Researcher: The target is a DUF2442 domain-containing protein from Bacillota: MEGRPITKVEPMENGMLQVTFDTGNFVTVDMKPRFTGFRFGALQHSDIWNSADTDGSFVHWYKSGCPAPVAELAYDEIMKMTLGKSY

The starting antibody Fv, numbered sequentially along each chain, is: VH: EVKLQESGPGLVAPSQSLSITCTVSGFSLSSYSINWVRQPPGKGLEWLGMIRANGWEYYNSALKSRLSISKDNSKSQVFLKMNSLQTDDTARYYCARDLNYGYIYFMDYWGQGTSVTVSS VL: DIELTQSPASLAVSLGQRATISCRASKSLVEDDHNLLFWYQQKPGQPPKLLIYLASNRASGVPDRFWGSGSGTDFTLNIHPVEEEDAATYYCQHRLEAPITFGAGTKLEIK

Structure prediction before any mutation:
Amino acid sequence: MEGRPITKVEPMENGMLQVTFDTGNFVTVDMKPRFTGFRFGALQHSDIWNSADTDGSFVHWYKSGCPAPVAELAYDEIMKMTLGKSY
Amino acid sequence: EVKLQESGPGLVAPSQSLSITCTVSGFSLSSYSINWVRQPPGKGLEWLGMIRANGWEYYNSALKSRLSISKDNSKSQVFLKMNSLQTDDTARYYCARDLNYGYIYFMDYWGQGTSVTVSS
Amino acid sequence: DIELTQSPASLAVSLGQRATISCRASKSLVEDDHNLLFWYQQKPGQPPKLLIYLASNRASGVPDRFWGSGSGTDFTLNIHPVEEEDAATYYCQHRLEAPITFGAGTKLEIK
Repeated sequence: MEGRPITKVEPMENGMLQVTFDTGNFVTVDMKPRFTGFRFGALQHSDIWNSADTDGSFVHWYKSGCPAPVAELAYDEIMKMTLGKSY
Repeated sequence: EVKLQESGPGLVAPSQSLSITCTVSGFSLSSYSINWVRQPPGKGLEWLGMIRANGWEYYNSALKSRLSISKDNSKSQVFLKMNSLQTDDTARYYCARDLNYGYIYFMDYWGQGTSVTVSS
Repeated sequence: DIELTQSPASLAVSLGQRATISCRASKSLVEDDHNLLFWYQQKPGQPPKLLIYLASNRASGVPDRFWGSGSGTDFTLNIHPVEEEDAATYYCQHRLEAPITFGAGTKLEIK
């Protein structure tokens, strides 16, 4: 059996991503600083940003009409991004 | 076996357009990005742009008005088109595969390049 | 655009000695604790070959005598011991944001 720690993802205003875990806890990740980079730059486009969903282990974003994700973010990466902040 | 091969016109008159084809084998264009890089004779490397596996395109802003990159996944081909050529566009043009995994993305396989001379 | 300043422009090194090549970026190349800096080797008549990715990781098949170090804005490529086949031009390249840019290159000669 594999764990699925992510239960919900909500793309919010100003590049804020709320990620809810199987414990019921959530974190908020500020993705806006990454919109200038190659990995996450496509997320500055609202239709792609608002496409965020999860398979339980990753957050994925999609471009309309394309089955392959434009970007992905793993659970472990979300934890690293939030632990690196004073919140 | 991963291979990339560029094919272009060799000689182009000023003000005309350049079209170069990158034909790939040993991997799928639906899984990897392709960069275009050029190198004038005796000079350094200049990135022109890329097309990602999902079709998203990036361009060098200094050249963006004259460049287009497209692909045909079923033919394993990537296309570079550049308009309004001048003599300083004379260079060897390369396509290079981009490993697309998190932050581990770099140009791991390159073609041999195709020489383009812009001269009347 | 991010400017990468390589130094020296050229150097000549005796066999078995150390070559040190510097690359300085006009802004930090760090994103999510990764230094988005890459080193390429180009021999005459050949396309560039990847040597180092993410500042310090050797690409597949690259000998231990090549290593990269540095972080933020200041990076180095070291070659020790230098061998005959290392005569080439070395380029640093960043991947932080578009456009991707390269340093002007450092030509290494064996004296």

Modeller: All structures and effects on binding here are computed, not measured.

Researcher: What happens with proline in place of light-chain Asp32 and aspartate in place of light-chain Glu97?

Modeller: Predicted affinity decreases sharply. In the starting design, Asp32 in CDR-L1 forms a salt bridge with target Arg34, while Glu97 in CDR-L3 grazes target Thr36 and Phe38. The variant cannot be placed reliably on the target. Proline removes the charge and constrains the backbone, a plausible cause, though the two mutations are not separated.

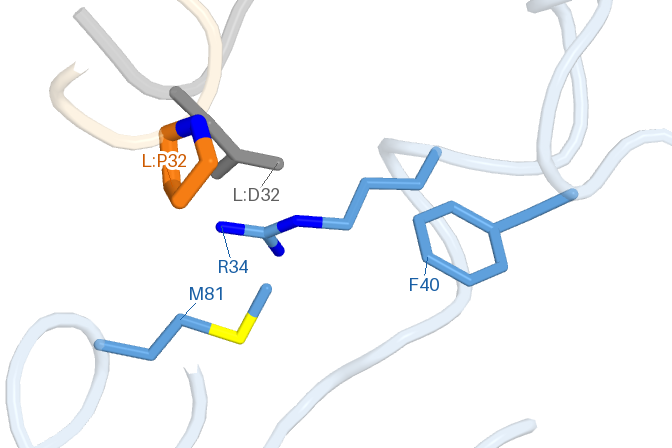
Proline in place of light-chain Asp32, near target Arg34, Phe40 and Met81, with the old side chain gray, the new one orange and target residues blue. In every panel, a dashed line is a polar contact in that particular model; a bond that most other predictions lack is treated as absent in the text.

Researcher: And glutamate in place of light-chain Arg95?

Modeller: That is a poorer predicted binder. Arg95 in CDR-L3 rests against target Phe38, and with glutamate the binding geometry becomes uncertain. Arginine's long, flat-ended cation generally suits an aromatic face better than a carboxylate does. The starting design remains the current lead.

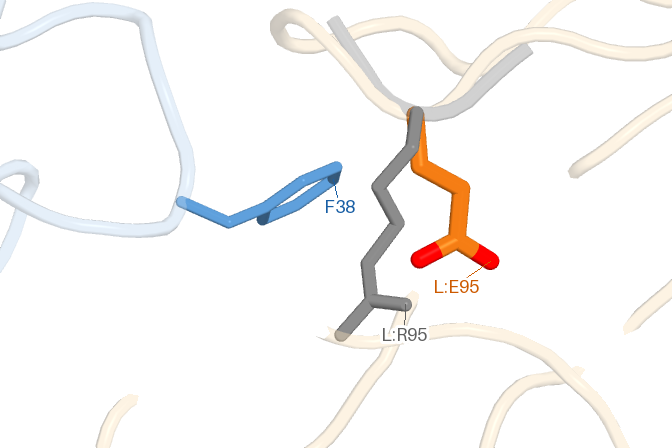
Glutamate in place of light-chain Arg95, beside target Phe38.

Researcher: What about alanine in place of heavy-chain Asn54, with glutamate in place of heavy-chain Asn100?

Modeller: This ranks better and becomes the current lead. Position 54 in CDR-H2 meets target Val70 before and after, and a methyl group may suit that nonpolar neighbour better than an amide. Position 100 in CDR-H3 has no consistent contact either way. Heavy-chain Tyr105 gains contact with target Arg39, although heavy-chain Trp56 leaves target Lys63 and light-chain Asp33 loses its salt bridge to target Lys80. Neither mutation can take sole credit.

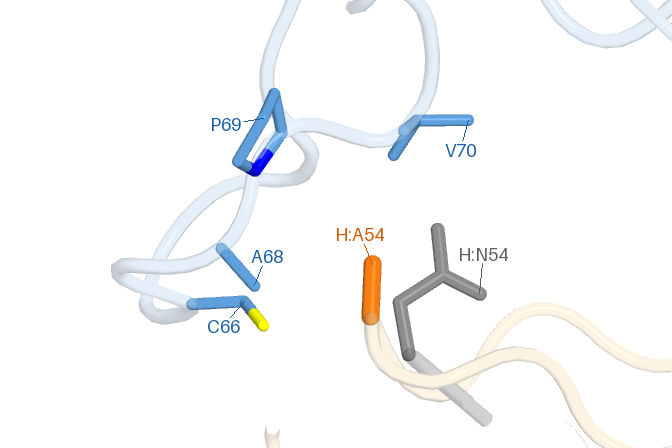
Alanine in place of heavy-chain Asn54, near target Cys66, Ala68, Pro69 and Val70.

Researcher: In the heavy chain, how about leucine in place of Ala54, glutamate in place of Trp56 and glutamine in place of Gly102?

Modeller: Together they are expected to hurt badly. Ala54 touches target Val70, Trp56 in CDR-H2 covers target Ala42, His45 and Ile48, and Gly102 in CDR-H3 brushes target Arg39. No dependable arrangement emerges for the variant. Trading a broad indole for a charged group on that largely nonpolar patch is a likely cost, but the other mutations may contribute.

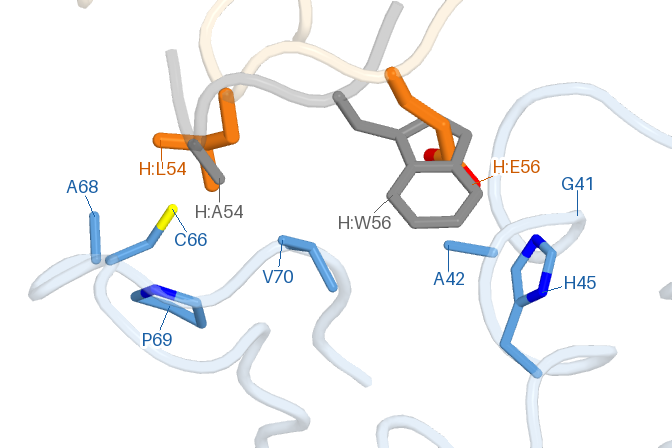
Leucine in place of heavy-chain Ala54 and glutamate in place of Trp56, near target Ala42, His45 and Val70.

Researcher: What does aspartate in place of heavy-chain Gly55 do?

Modeller: Predicted affinity increases, making this the current lead. Glycine at this CDR-H2 position hardly reaches target Lys63, whereas Asp55 makes a hydrogen bond to it involving backbone atoms. A negative charge near a lysine may also help, though no salt bridge appears.

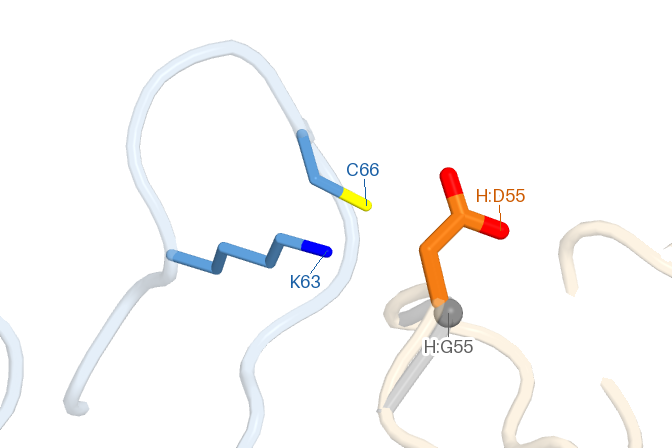
Aspartate in place of heavy-chain Gly55, near target Lys63 and Cys66.

Researcher: On this background, what about glutamate in place of light-chain Arg95?

Modeller: It ranks much worse. Where arginine lies against target Phe38, glutamate only skims it. The heavy chain also shifts: Arg52 swaps a hydrogen bond to the target Val70 backbone for one to Phe38, and Tyr58 gains contacts with target Gly41 and Ala42. Those gains apparently do not compensate.

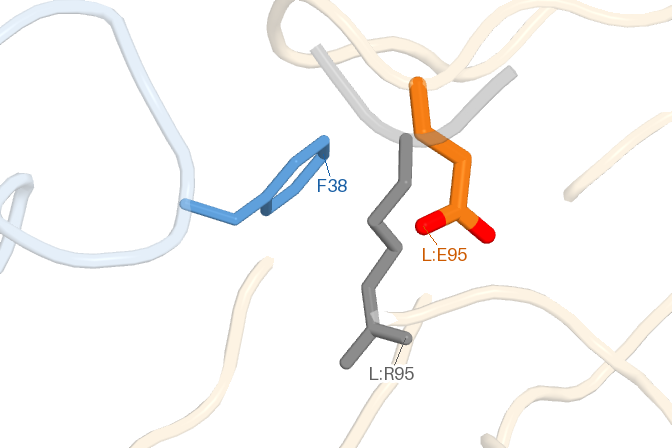
Glutamate in place of light-chain Arg95, next to target Phe38.

Researcher: Suppose the heavy chain has threonine in place of Ser30 and lysine in place of Tyr103?

Modeller: The pair is predicted to be strongly deleterious. Position 30 in CDR-H1 loses a faint contact with target Ala68. Tyr103 in CDR-H3 leans on target Arg39, and lysine keeps that contact but brings positive charges together. Repulsion and loss of the ring may outweigh its new salt bridge with target Glu72.

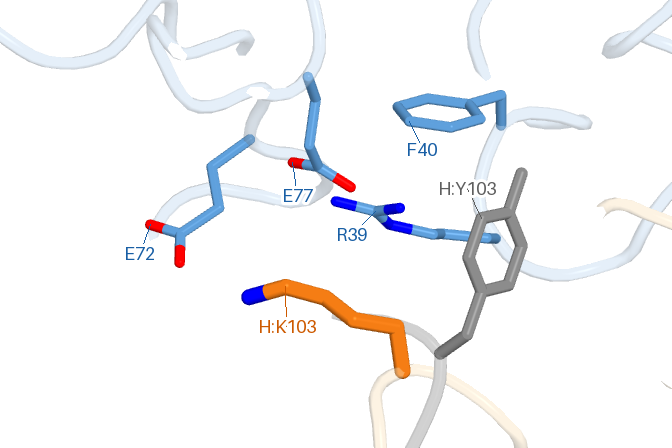
Lysine in place of heavy-chain Tyr103, among target Arg39, Phe40, Glu72 and Glu77.

Researcher: And lysine in place of heavy-chain Tyr103, with glutamate in place of heavy-chain Gly102?

Modeller: That is a far poorer predicted binder. Lys103 again sits close to the like-charged target Arg39, now without the salt bridge. Gly102 lightly touches target Arg39 and Glu72, but Glu102 engages neither consistently, so the added acid offers no evident rescue.

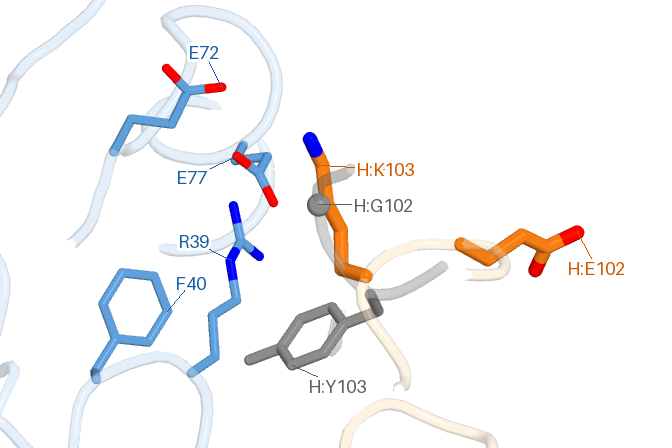
Lysine in place of heavy-chain Tyr103 and glutamate in place of Gly102, near target Arg39 and Glu72.

Researcher: What about threonine in place of heavy-chain Ser30 alone?

Modeller: It is predicted to be neutral, so the current lead stands. Both small hydroxyl residues just graze target Ala68. This points to Lys103 as the main liability in the earlier pairing.

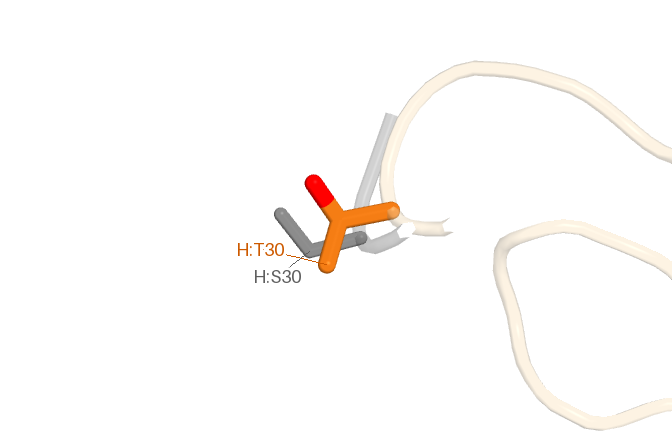
Threonine in place of heavy-chain Ser30, with no target residue close enough to draw.

Researcher: Valine in place of heavy-chain Ile34?

Modeller: Predicted affinity is essentially unchanged, and Ile34 stays. Neither branched, nonpolar residue at this CDR-H1 position makes lasting contact with the target.

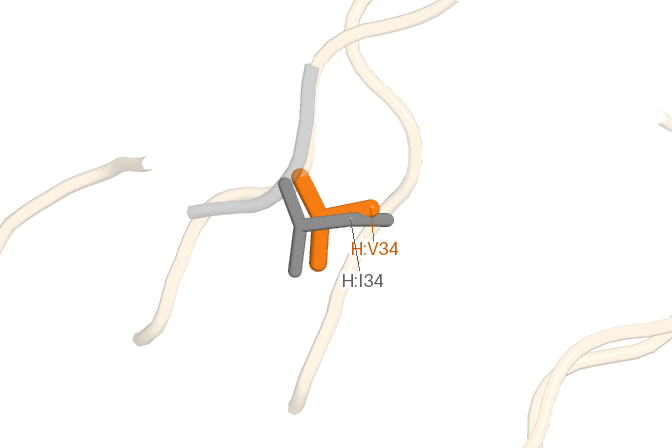
Valine in place of heavy-chain Ile34, with no target residue within drawing range.

Researcher: How does the heavy chain fare with aspartate in place of Ala54 and tryptophan in place of Tyr103?

Modeller: The variant ranks far worse. Ala54 nestles against target Ala68 and Val70, while Asp54 gives these up for a backbone hydrogen bond with target Lys63. Heavy-chain Asp55 loses its own bond to Lys63, Trp56 leaves target Ala42, and Tyr58 loses its bond to the target Phe38 backbone. Trp103 still meets target Arg39. The pattern suggests a disturbed CDR-H2, without clearing the tryptophan.

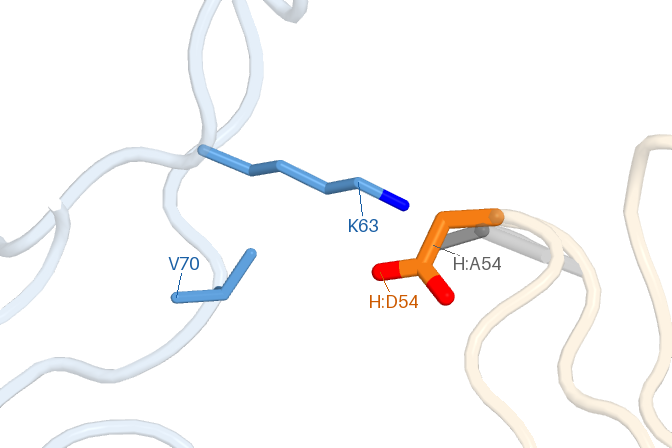
Aspartate in place of heavy-chain Ala54, near target Lys63 and Val70, with the old binder laid onto the new pose.

Researcher: What about threonine in place of heavy-chain Leu99 and valine in place of heavy-chain Ile104?

Modeller: They are expected neither to help nor to hurt, and are not kept. Both positions lie in CDR-H3, but neither reliably touches the target before or after shortening.

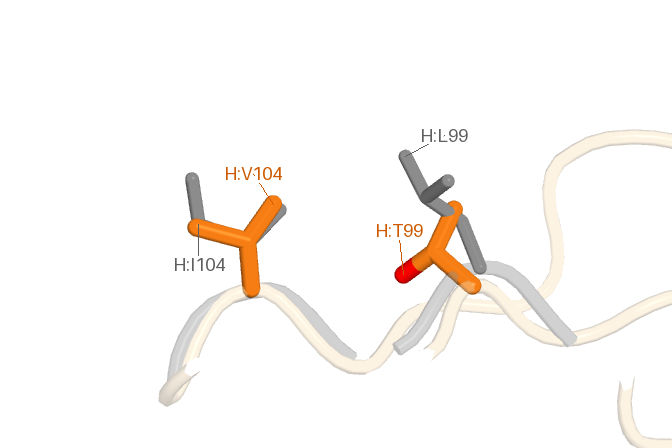
Threonine in place of heavy-chain Leu99 and valine in place of Ile104, with no target residue near enough to show.

Researcher: Take valine in place of heavy-chain Ile104, proline in place of heavy-chain Tyr105 and glutamate in place of light-chain Arg95.

Modeller: Predicted affinity decreases greatly. Tyr105 in CDR-H3 lies against target Arg39 and hydrogen-bonds to its backbone, and proline does neither. Glu95 does retain contact with target Phe38, so touching the ring seems insufficient without suitable chemistry. Position 104 remains out of contact.

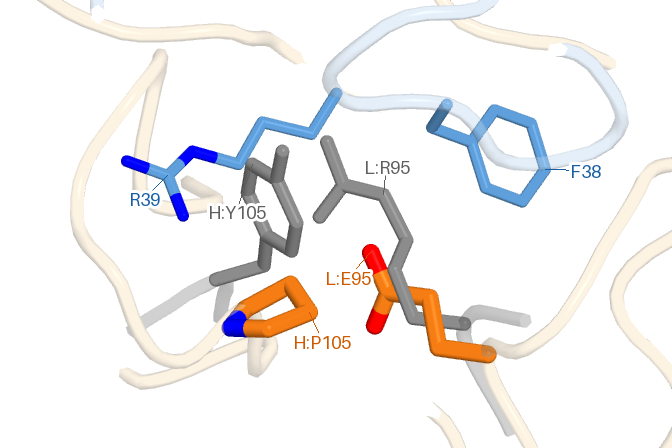
Glutamate in place of light-chain Arg95 and proline in place of heavy-chain Tyr105, by target Phe38 and Arg39.

Researcher: And just proline in place of heavy-chain Tyr105 with glutamate in place of light-chain Arg95?

Modeller: This too is predicted to be highly deleterious. Position 105 again loses target Arg39, while Glu95 stays against target Phe38. Because Glu95 alone already ranks much worse, the proline's share is unknown.

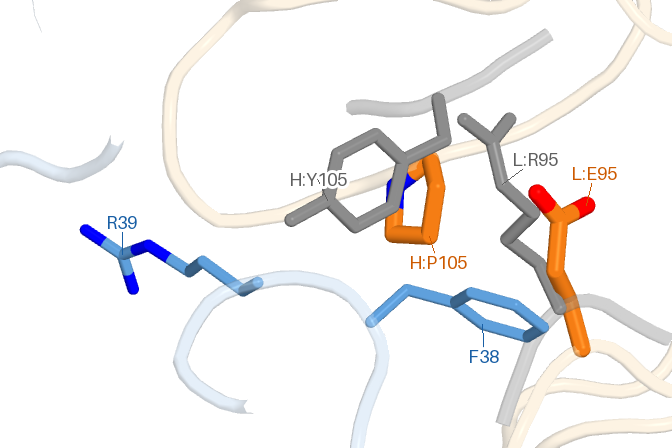
Proline in place of heavy-chain Tyr105 and glutamate in place of light-chain Arg95, by target Arg39 and Phe38.

Researcher: What of valine in place of heavy-chain Ile104 by itself?

Modeller: It ranks level with the current lead, which keeps Ile104. Neither residue engages the target, consistent with valine being a bystander in the earlier combinations.

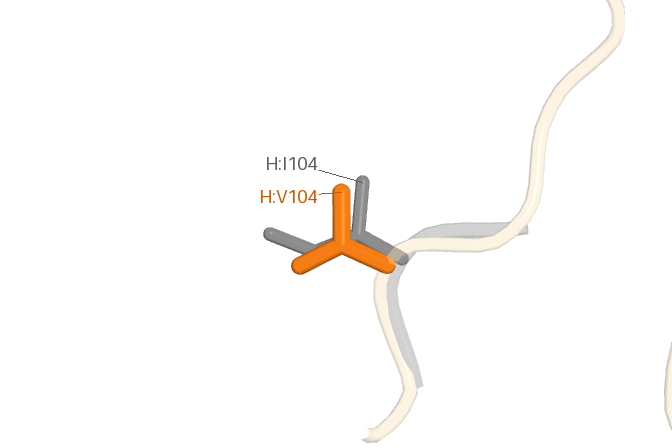
Valine in place of heavy-chain Ile104, with no target residue close enough to appear.

Researcher: Tyrosine in place of light-chain Leu96?

Modeller: Predicted affinity holds steady, and Leu96 stays. This CDR-L3 position forms a backbone-to-backbone hydrogen bond with target Phe38 in both designs, which probably explains why the side chain swap matters little.

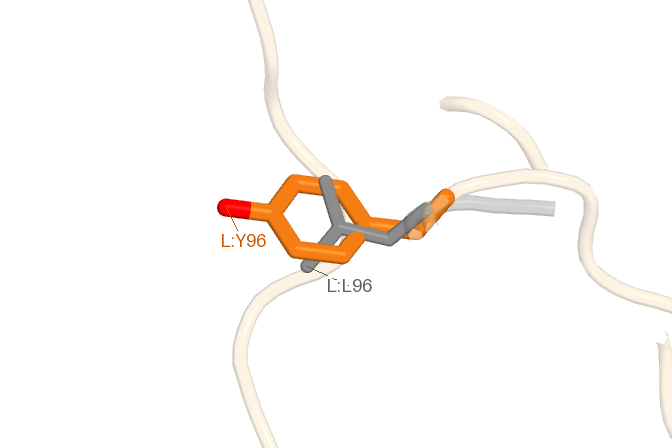
Tyrosine in place of light-chain Leu96, with no target residue in drawing range.

Researcher: How about asparagine in place of heavy-chain Asp55, arginine in place of light-chain Asp32 and valine in place of light-chain Leu96?

Modeller: That makes a much poorer predicted binder. In the current lead, Asp55 bonds with target Lys63, Asp32 pairs with target Arg34, and Leu96 bonds to the target Phe38 backbone. The variant's placement is too uncertain to read contacts. Reversing the charge opposite Arg34 is a reasonable suspect, but is not isolated.

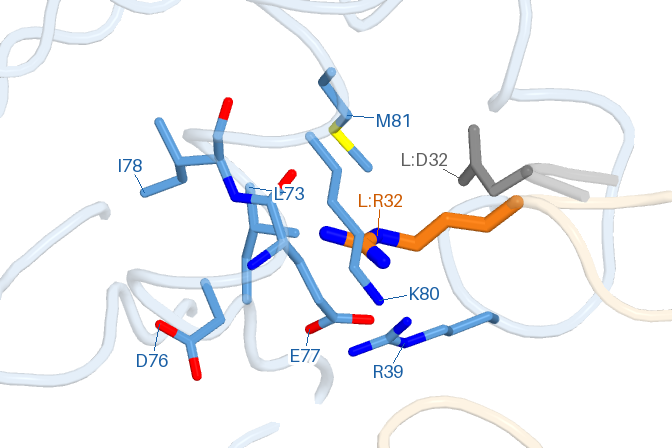
Arginine in place of light-chain Asp32, near target Arg39, Glu77, Lys80 and Met81, with the variant laid onto the earlier design's pose.

Researcher: And in the heavy chain, asparagine in place of Ser33, tyrosine in place of Ala53 and threonine in place of Leu99?

Modeller: The combination is predicted to be beneficial and becomes the current lead. Positions 33 in CDR-H1 and 99 have no consistent target contact before or after. Position 53 in CDR-H2 shifts from brushing target Cys66 and Ala68 to brushing Val70. Heavy-chain Ala54 and Trp56 gain target Lys63, and Arg52 bonds to the target Phe38 backbone, while some contacts fade, including heavy-chain Tyr103 with target Arg39. The mutated residues' own contacts explain little, so the effect may be indirect.

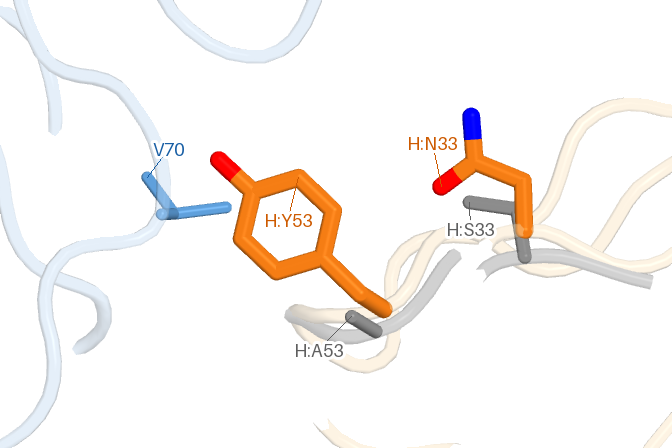
Tyrosine in place of heavy-chain Ala53 and asparagine in place of Ser33, with target Val70, and the old binder laid onto the new pose.

Researcher: Which design is best overall?

Modeller: That one, carrying heavy-chain Asn33, Tyr53, Ala54, Asp55, Thr99 and Glu100 with the original light chain. It ranks far better than the start, with moderate confidence in its predicted interface.

Its sequence is: VH: EVKLQESGPGLVAPSQSLSITCTVSGFSLSSYNINWVRQPPGKGLEWLGMIRYADWEYYNSALKSRLSISKDNSKSQVFLKMNSLQTDDTARYYCARDTEYGYIYFMDYWGQGTSVTVSS VL: DIELTQSPASLAVSLGQRATISCRASKSLVEDDHNLLFWYQQKPGQPPKLLIYLASNRASGVPDRFWGSGSGTDFTLNIHPVEEEDAATYYCQHRLEAPITFGAGTKLEIK

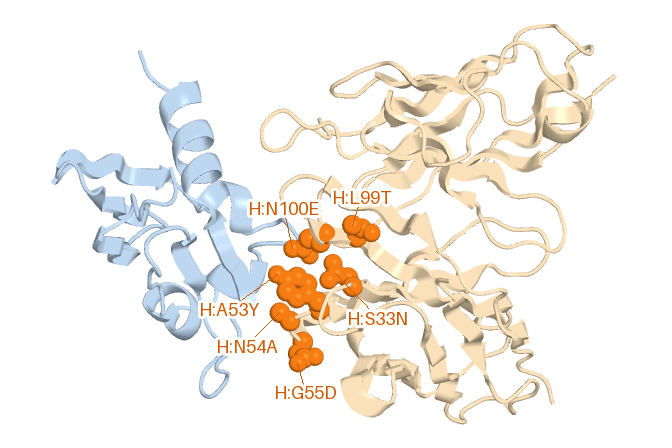
The whole final complex, with the target pale blue, the binder pale orange and side chains that differ from the start as orange spheres.

Researcher: What does this target want from a binder?

Modeller: The predictions favor enclosing target Phe38 with aromatic and nonpolar side chains: heavy-chain Trp47, Met50 and Tyr58, and light-chain Ala98 and Ile100, alongside light-chain Arg95. Heavy-chain Arg52 and Tyr58 supply hydrogen bonds to the target backbone there.

In CDR-H2, they favor a small residue at 54 against target Val70, aspartate at 55 by target Lys63, and a broad aromatic at 56 over target Ala42, His45 and Ile48. Acids suit the target's arginines, with light-chain Asp32 pairing with Arg34 and heavy-chain Glu100 ending up against Arg39. Tyrosines at heavy-chain 103 and 105 are prudent to keep, though their contacts shift between designs.

The clearest things to avoid are glutamate at light-chain 95 and lysine at heavy-chain 103. Removing light-chain Asp32 or heavy-chain Trp56, or placing leucine or aspartate at heavy-chain 54, also looks unfavorable, though only in combined mutations. Conservative swaps away from the interface are expected to change little.